# Designing a minibinder against a DinB-like protein

A methionine in one of the target's loops lay at the heart of this site, where several side chains of the starting binder converged on it. The target was a bacterial DinB-like domain-containing protein, and the binder was an 83-residue miniprotein.

Target sequence: MTPESLVEELRASKEYFDRSSRCLQEEHSKFAPAEGMYTVAQQVAHAAQAVEWCVEGAFRPEGFDMDMEKAHAEVTRVTSLAEARAWMDRAYAKSMERIGSSTMEELQQRLPPGPVMGAVPRAAVVAAICEHTAHHRGALAVYSRLCGLKPPMPYMETEAG

Starting binder: GKKLLKIRRARYELVKKELRDKFSDIFEENPEIIFEELETDDPNVVVAEQKDIIDVFSIISEKTEGNISAQISLASIALDMLQ

Folding the sequences together gives this model.
Amino acid sequence: MTPESLVEELRASKEYFDRSSRCLQEEHSKFAPAEGMYTVAQQVAHAAQAVEWCVEGAFRPEGFDMDMEKAHAEVTRVTSLAEARAWMDRAYAKSMERIGSSTMEELQQRLPPGPVMGAVPRAAVVAAICEHTAHHRGALAVYSRLCGLKPPMPYMETEAG
Amino acid sequence: GKKLLKIRRARYELVKKELRDKFSDIFEENPEIIFEELETDDPNVVVAEQKDIIDVFSIISEKTEGNISAQISLASIALDMLQ
Repeated sequence: MTPESLVEELRASKEYFDRSSRCLQEEHSKFAPAEGMYTVAQQVAHAAQAVEWCVEGAFRPEGFDMDMEKAHAEVTRVTSLAEARAWMDRAYAKSMERIGSSTMEELQQRLPPGPVMGAVPRAAVVAAICEHTAHHRGALAVYSRLCGLKPPMPYMETEAG
Repeated sequence: GKKLLKIRRARYELVKKELRDKFSDIFEENPEIIFEELETDDPNVVVAEQKDIIDVFSIISEKTEGNISAQISLASIALDMLQ
């Protein structure tokens, strides 16, 4: 395990998310399968926020921000898929930069006790990010099908017909 | 309205179930870990219920310190609370 290999894991996670969800367009931004569920734009915004939450929690002295109501309010204000995608792009770029600029000594330091990620290496946050992004990638594949779209398989480009 | 409150509270019940299922040994060994049952239509109950759940996260986190798989599971369940 190296900082470069962790950055590559983040890069691949983002690629798979983008490929699988790209069939959703701005016109789908406000679609939700049922009342009380996040919209398409909010699902992407939540995924973006979670990436930032994980990296910030792993590196800041205060640890993970457990103010869930603030987090929910930030996501629910998002109404544009383009805005949410811009957030996801920035969140991944910041995460890749933060991980890529770290030494392995820093990444192997154990996080302090807390409600999440207590006493595990800082590097473990990359697995949390990738797992959570894949979870929402799967949710957005279902959203896509409910909108009458066929999401591409995430792991490789489909050949032009 | 009342339908959105019911959906949010049902989400929290799923989170509680996820915690009990994933960490059943911890709950069996520590019967004092309980979730308060708040029966009300008051929207503020969501805030109080969230705080009770986070306290349980803290207890489970202490009992699984350094266990990478357990801590990733806790973080993933915490992220489920946002929906």

That methionine, target M117, belonged to a loop that included P115, V116 and G118. Binder helices 2 and 3 rested against the loop, and helix 3 continued toward target W53 and a group of histidines. All structures and effects on binding were predicted by evaluating modelled interfaces, and none was measured. Each step mutated the running best, initially the starting binder.

## Step 1: F57->Y, L74->V, A75->E

Binder F57 (helix 2) and L74 (helix 3) grazed target P115 and V116, while A75 (helix 3) rested against target M117. Predicted affinity decreased sharply, and the variant could not be placed reliably. Putting a carboxylate beside methionine was plausibly costly, though the other mutations may have contributed.

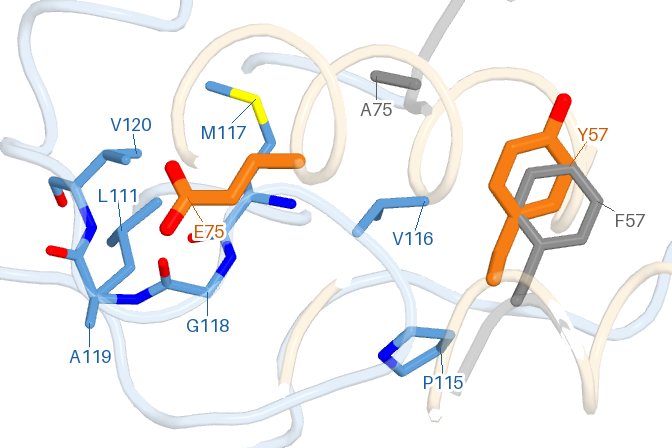
A75->E and F57->Y near target P115, V116 and M117, overlaid on the earlier pose, with old side chains gray, new ones orange and target residues blue. The close-ups each come from a single predicted structure, whose polar contacts are dashed; the text goes by what most predictions agree on, which may be fewer bonds.

## Step 2: I7->M, R8->K, L74->Y

In binder helix 1, I7 brushed target G36 and R8 hydrogen-bonded to target H72; L74 lay at the target loop. The result was a large decrease in predicted affinity, with no dependable pose. Lysine may have missed arginine's hydrogen bond, or tyrosine may have crowded the loop.

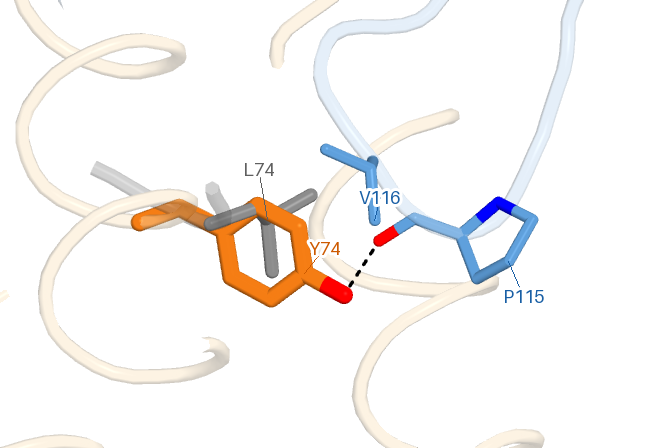
L74->Y beside target P115 and V116.

## Step 3: I68->K, Q83->N

Binder I68, in helix 3, lay against target V120 and P121, and the terminal Q83 against target Y38 and H46. Predicted affinity fell steeply, and the binding mode became uncertain. Lysine brought charge to a nonpolar patch, a likely penalty, while asparagine shortened the terminal side chain.

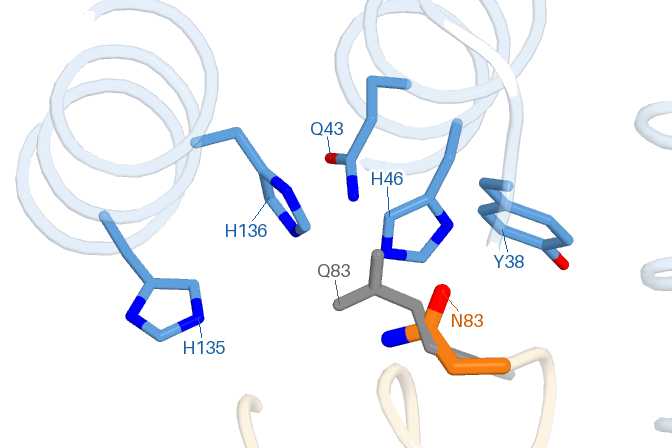
Q83->N near target Y38, H46 and H136.

## Step 4: E65->P, L82->P

Binder E65, in the loop before helix 3, contacted target P113 and A119. Near the binder's end, L82 touched target H46, M68 and A71, and its backbone hydrogen-bonded to target Y38 and H72. Predicted affinity increased greatly, making this the running best.

Binder P65 only skimmed target G118 and A119, while P82 met target M68 and H72. Binder I54, I72 and L74 gained contacts with target P115, A127 and V116, respectively. Proline restricts backbone motion, so either or both may have steadied a favorable conformation.

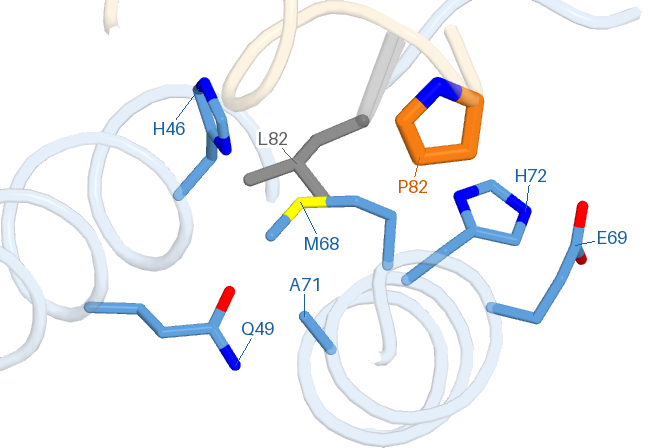
L82->P among target H46, M68, A71 and H72.

## Step 5: R11->L, F57->M, S61->N

Binder R11 had no persistent partner. F57 now lay firmly against target P115 and V116, and S61, also in helix 2, hydrogen-bonded to the backbone of target G114. A large drop in predicted affinity followed, without a trustworthy pose. Asparagine may have been too long to reproduce serine's bond.

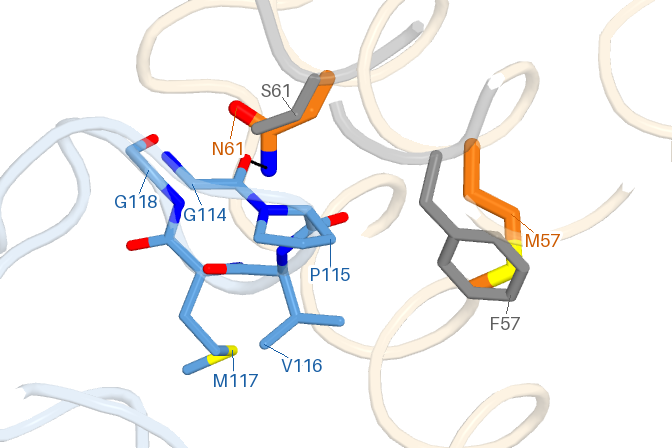
S61->N and F57->M along target G114, P115 and V116.

## Step 6: S58->I, A75->I

Binder S58, in helix 2, grazed target P115, and A75 contacted target W53, V116 and M117. Predicted affinity decreased markedly.

Binder I58 pressed against target P115, and I75 reached target A128 but lost V116. Binder R8 and Y12 lost their polar links to target E69, and I72 lost target M117. Isoleucine branches close to the backbone, and that bulk at either position may have shifted the binder.

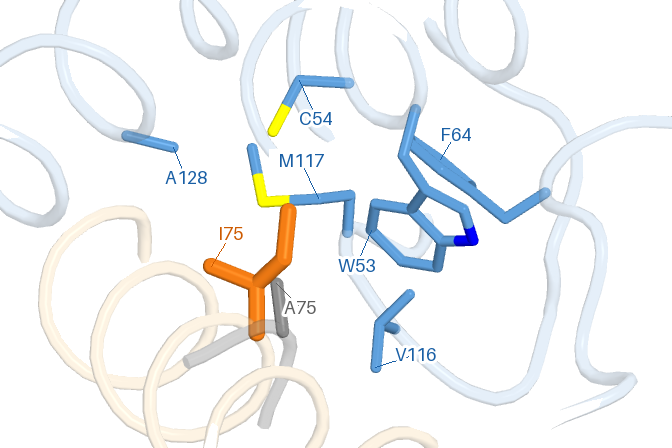
A75->I among target W53, V116, M117 and A128.

## Step 7: R11->F, G66->D, A75->L

Binder G66, in the loop, shared a backbone hydrogen bond with target G118. R11 had no regular contact, and A75 faced target W53, V116 and M117. Predicted affinity went down substantially.

Binder D66 formed a salt bridge with target R110 in place of the backbone bond, L75 added target C54 and A128, and F11 found no partner. Binder Q50 lost its backbone bonds to target M68 and E69, and L74 lost target V116. These mixed changes identified no single cause.

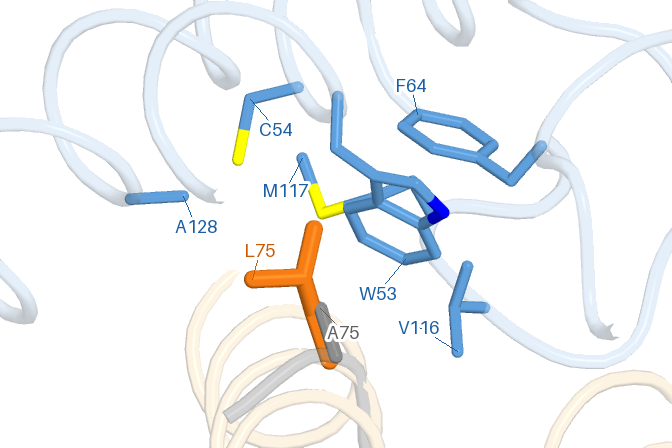
A75->L near target W53, C54, M117 and A128.

## Step 8: F57->L, K63->Q, G66->D

Binder F57 covered target P115 and V116, K63 in helix 2 had no lasting contact, and G66 bonded to target G118. Predicted affinity was essentially unchanged, and the running best stood.

Binder L57 only brushed target P115, Q63 remained unengaged, and D66 again paired with target R110. The salt bridge may have offset the lost contacts, and aspartate alone seemed unlikely to explain step 7.

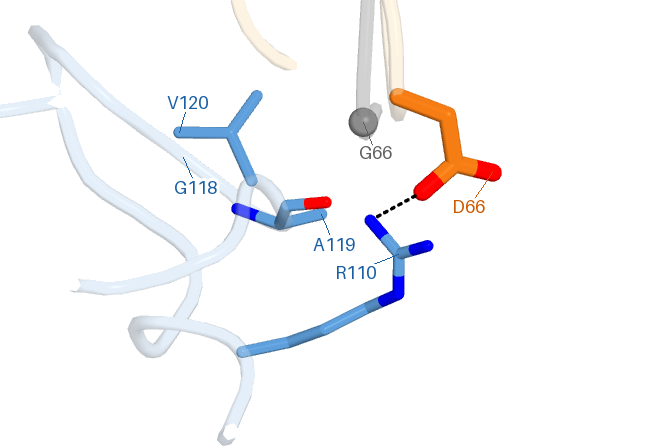
G66->D near target R110 and G118.

## Step 9: R8->K, Y12->E, N67->Y

Target E69 formed a salt bridge with binder R8 and a hydrogen bond with binder Y12, both in helix 1. Binder loop residue N67 skimmed target V120. Predicted affinity decreased heavily, and no convincing pose emerged. Glutamate at position 12 would have replaced a hydrogen-bond donor with a like charge, probably repelling target E69.

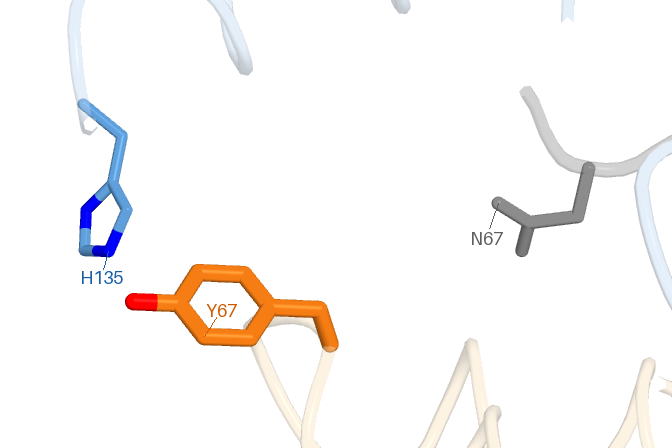
N67->Y with target H135, overlaid on the earlier pose.

## Step 10: F57->Y, I68->K

Binder F57 and I68 lay on nonpolar parts of the target loop, P115 and V116 for the first and V120 and P121 for the second. There was a steep decline in predicted affinity, and placement was unreliable. Both mutations added polarity there, and each had appeared in an earlier loss, though neither was tried alone.

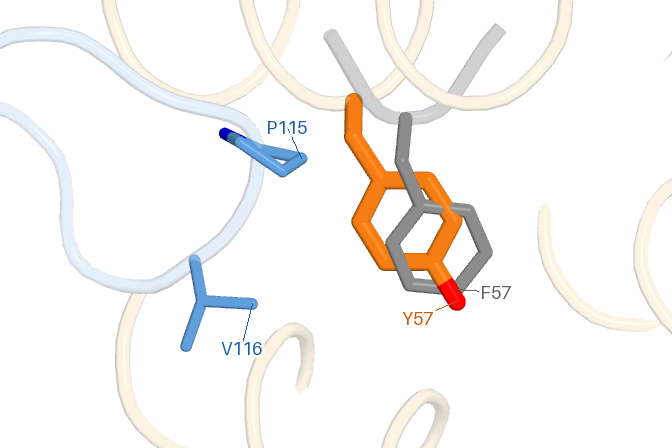
F57->Y beside target P115 and V116.

## Step 11: A75->L, Q83->S

Binder A75 touched target W53, V116 and M117, while Q83 lay against target Y38 and hydrogen-bonded to target H46. Predicted affinity increased, and this variant became the running best.

Binder L75 kept alanine's partners and added target C54 and F64, whereas S83 retained only target Y38. Leucine probably filled hydrophobic space that alanine left open, although the pair was not separated. Its presence here suggested that step 7 had suffered from the accompanying mutations or their combination.

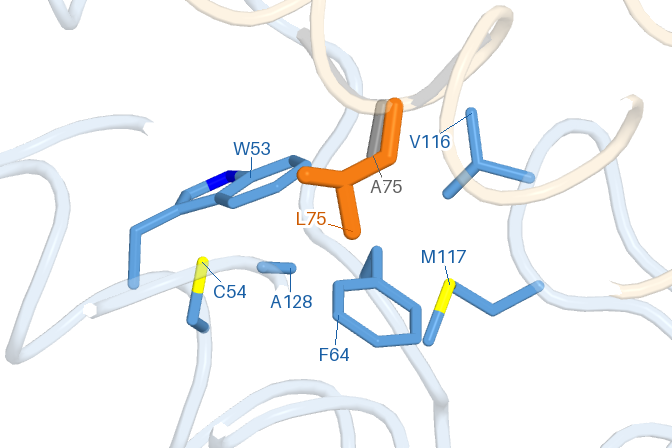
A75->L among target W53, C54, F64, V116 and M117.

## Step 12: Q50->A, S58->Q

Binder Q50, in helix 2, contacted target D67, M68 and E69, hydrogen-bonding to the backbone of the last two. S58 lightly touched target P115. Predicted affinity dropped a long way.

Binder A50 made no steady contact, Q58 pressed against target G114 and P115, and I72 lost target M117. Either the missing bonds or crowding at position 58 could have been responsible.

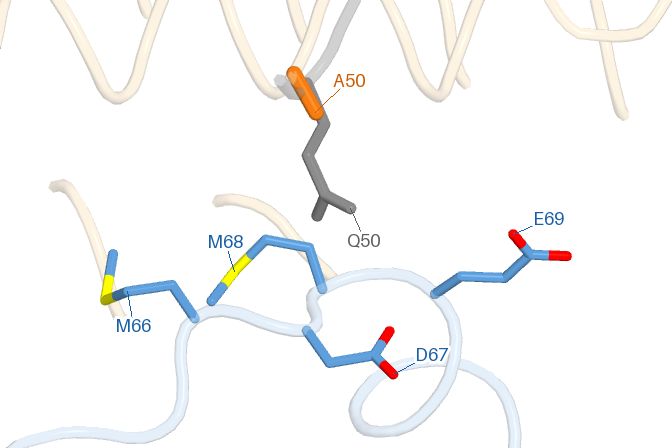
Q50->A beside target D67, M68 and E69.

## Step 13: T40->D, Q50->A, S83->Q

Binder T40 sat in a loop without a target partner, Q50 bonded to the backbone of target M68 and E69, and S83 touched target Y38. Predicted affinity increased, so all three mutations entered the running best.

Binder Q83 recovered its hydrogen bond to target H46, while D40 and A50 had no stable contacts. Binder L79 gained target C54 as L75 lost it, M81 gained target M68, and D80 lost bonds to target H46 and H132. No mutation was isolated, but Q50 was evidently dispensable here, which cast suspicion on Q58 in step 12.

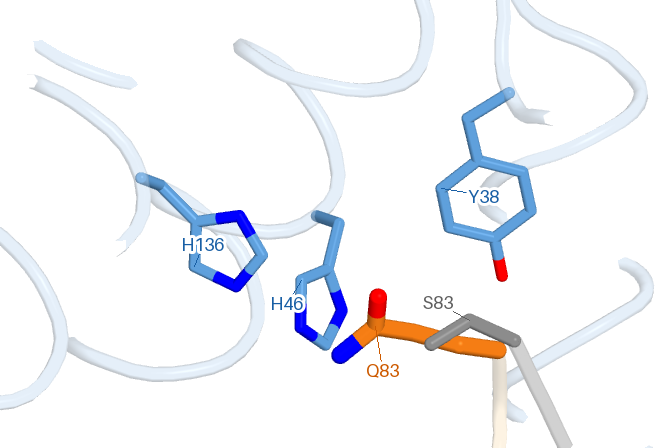
S83->Q near target Y38, H46 and H136.

## Step 14: I54->A, S58->E, N67->Q

Binder I54, in helix 2, bridged target M66 and P115. S58 and N67 grazed target P115 and V120, respectively. Predicted affinity decreased strongly, leaving the pose unresolved. Alanine probably gave up the hydrophobic bridge, and position 58 had again been enlarged beside the target loop.

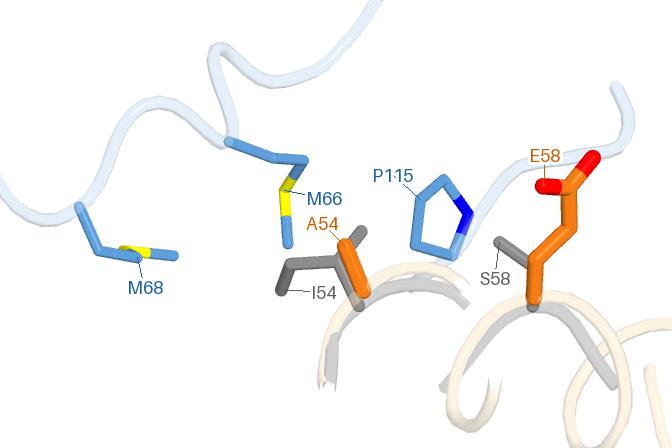
I54->A and S58->E near target M66, M68 and P115, overlaid on the earlier pose.

## Step 15: Q71->D, A78->L

In binder helix 3, Q71 hydrogen-bonded to the backbone of target M117 and G118, while A78 lightly touched target W53, M66, M68 and V116. Predicted affinity suffered a large decrease, with no reliable complex. Aspartate is shorter than glutamine and cannot donate hydrogen bonds when charged, and leucine may have overfilled the space at position 78.

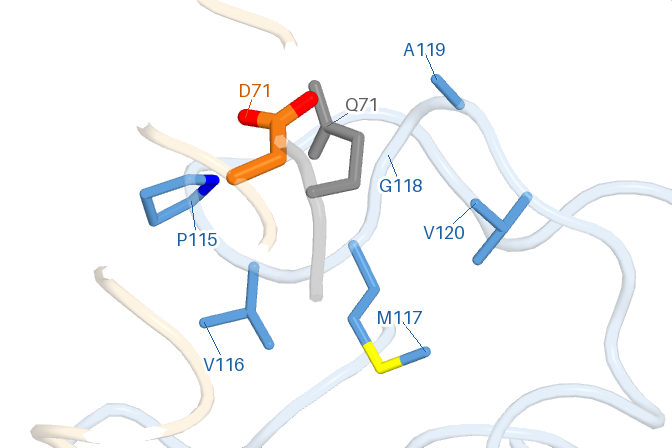
Q71->D beside target M117, G118 and V120.

## Step 16: R8->Y, Q71->L, A78->W

Binder R8 paired with target E69 and touched target H72, Q71 held the target loop's backbone, and A78 lay near target W53. Predicted affinity plunged, and the binder had no well-defined placement. Losing the salt bridge, losing the amide or adding a bulky ring could each have contributed.

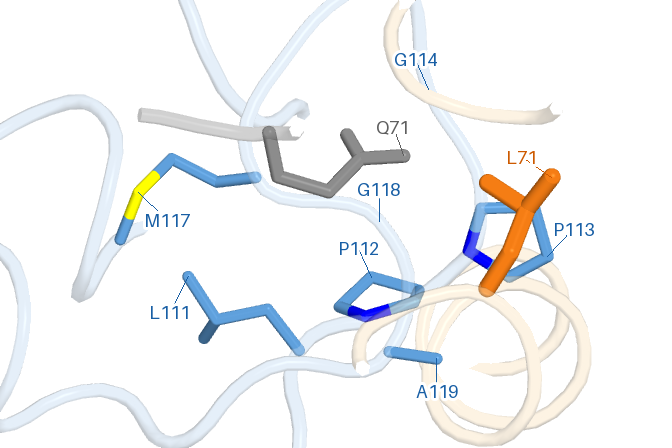
Q71->L near target M117 and G118, overlaid on the earlier pose.

## Step 17: N67->H, Q71->R, Q83->M

Binder N67 brushed target V120, Q71 bonded to target M117 and G118, and Q83 bonded to target H46. Once more predicted affinity decreased greatly, without a credible pose. Arginine can donate hydrogen bonds but may have been too long, and methionine lacked the terminal amide.

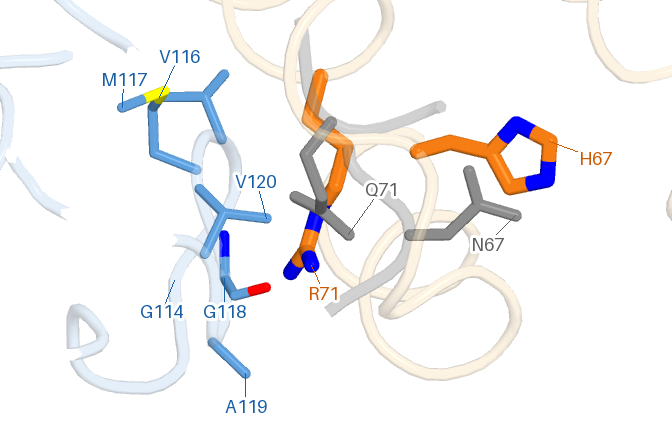
Q71->R and N67->H near target M117, G118 and V120, overlaid on the earlier pose.

## Step 18: I72->M, A78->W

Binder I72, in helix 3, rested on target M117, and A78 sat close to target W53, M66, M68 and V116. The decrease in predicted affinity was large, and the pose was again uncertain. Tryptophan probably could not fit, consistent with both earlier enlargements of position 78, though methionine may have shared the cost.

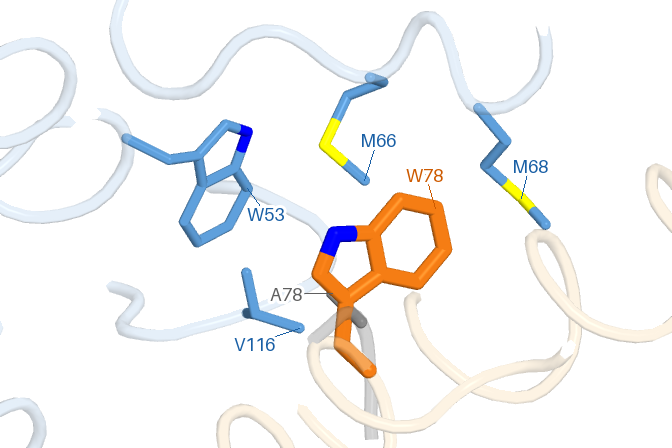
A78->W among target W53, M66, M68 and V116.

## The final design

The best design came from step 13. It differed from the start by T40->D, Q50->A, E65->P, A75->L and L82->P, with much higher predicted affinity and a confidently modelled interface.

Final binder: GKKLLKIRRARYELVKKELRDKFSDIFEENPEIIFEELEDDDPNVVVAEAKDIIDVFSIISEKTPGNISAQISLLSIALDMPQ

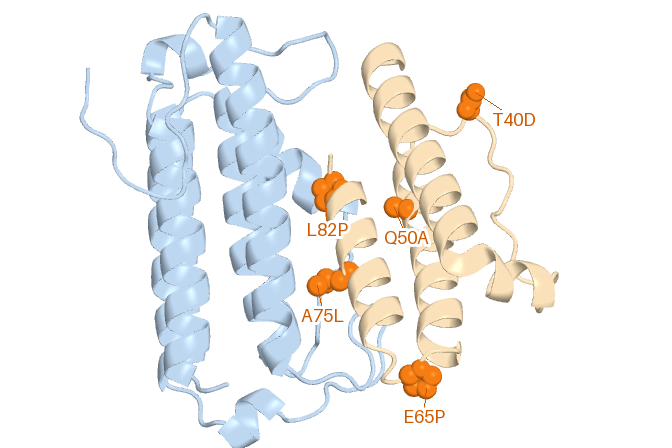
The final complex, with the target pale blue, the binder pale orange and side chains that differ from the start as orange spheres.

## What this target wants from a binder

The predictions favored hydrophobic cover for the target loop from P115 to P121, supplied by binder I54, F57, I68, I72 and L74, with L75 and L79 reaching target W53. They also favored precisely placed polar groups: binder S61 and Q71 for the loop's backbone, R8 and Y12 for target E69, and Q83 for target H46. Prolines at binder positions 65 and 82 were favored as a pair.

Because mutations always came in groups, the warnings remained inferences. The predictions argued against charge at binder positions 68 and 75, an acid at 12, larger side chains at 58 and 78, and replacement of Q71. Extra contacts did not ensure higher predicted affinity, especially when existing ones were displaced.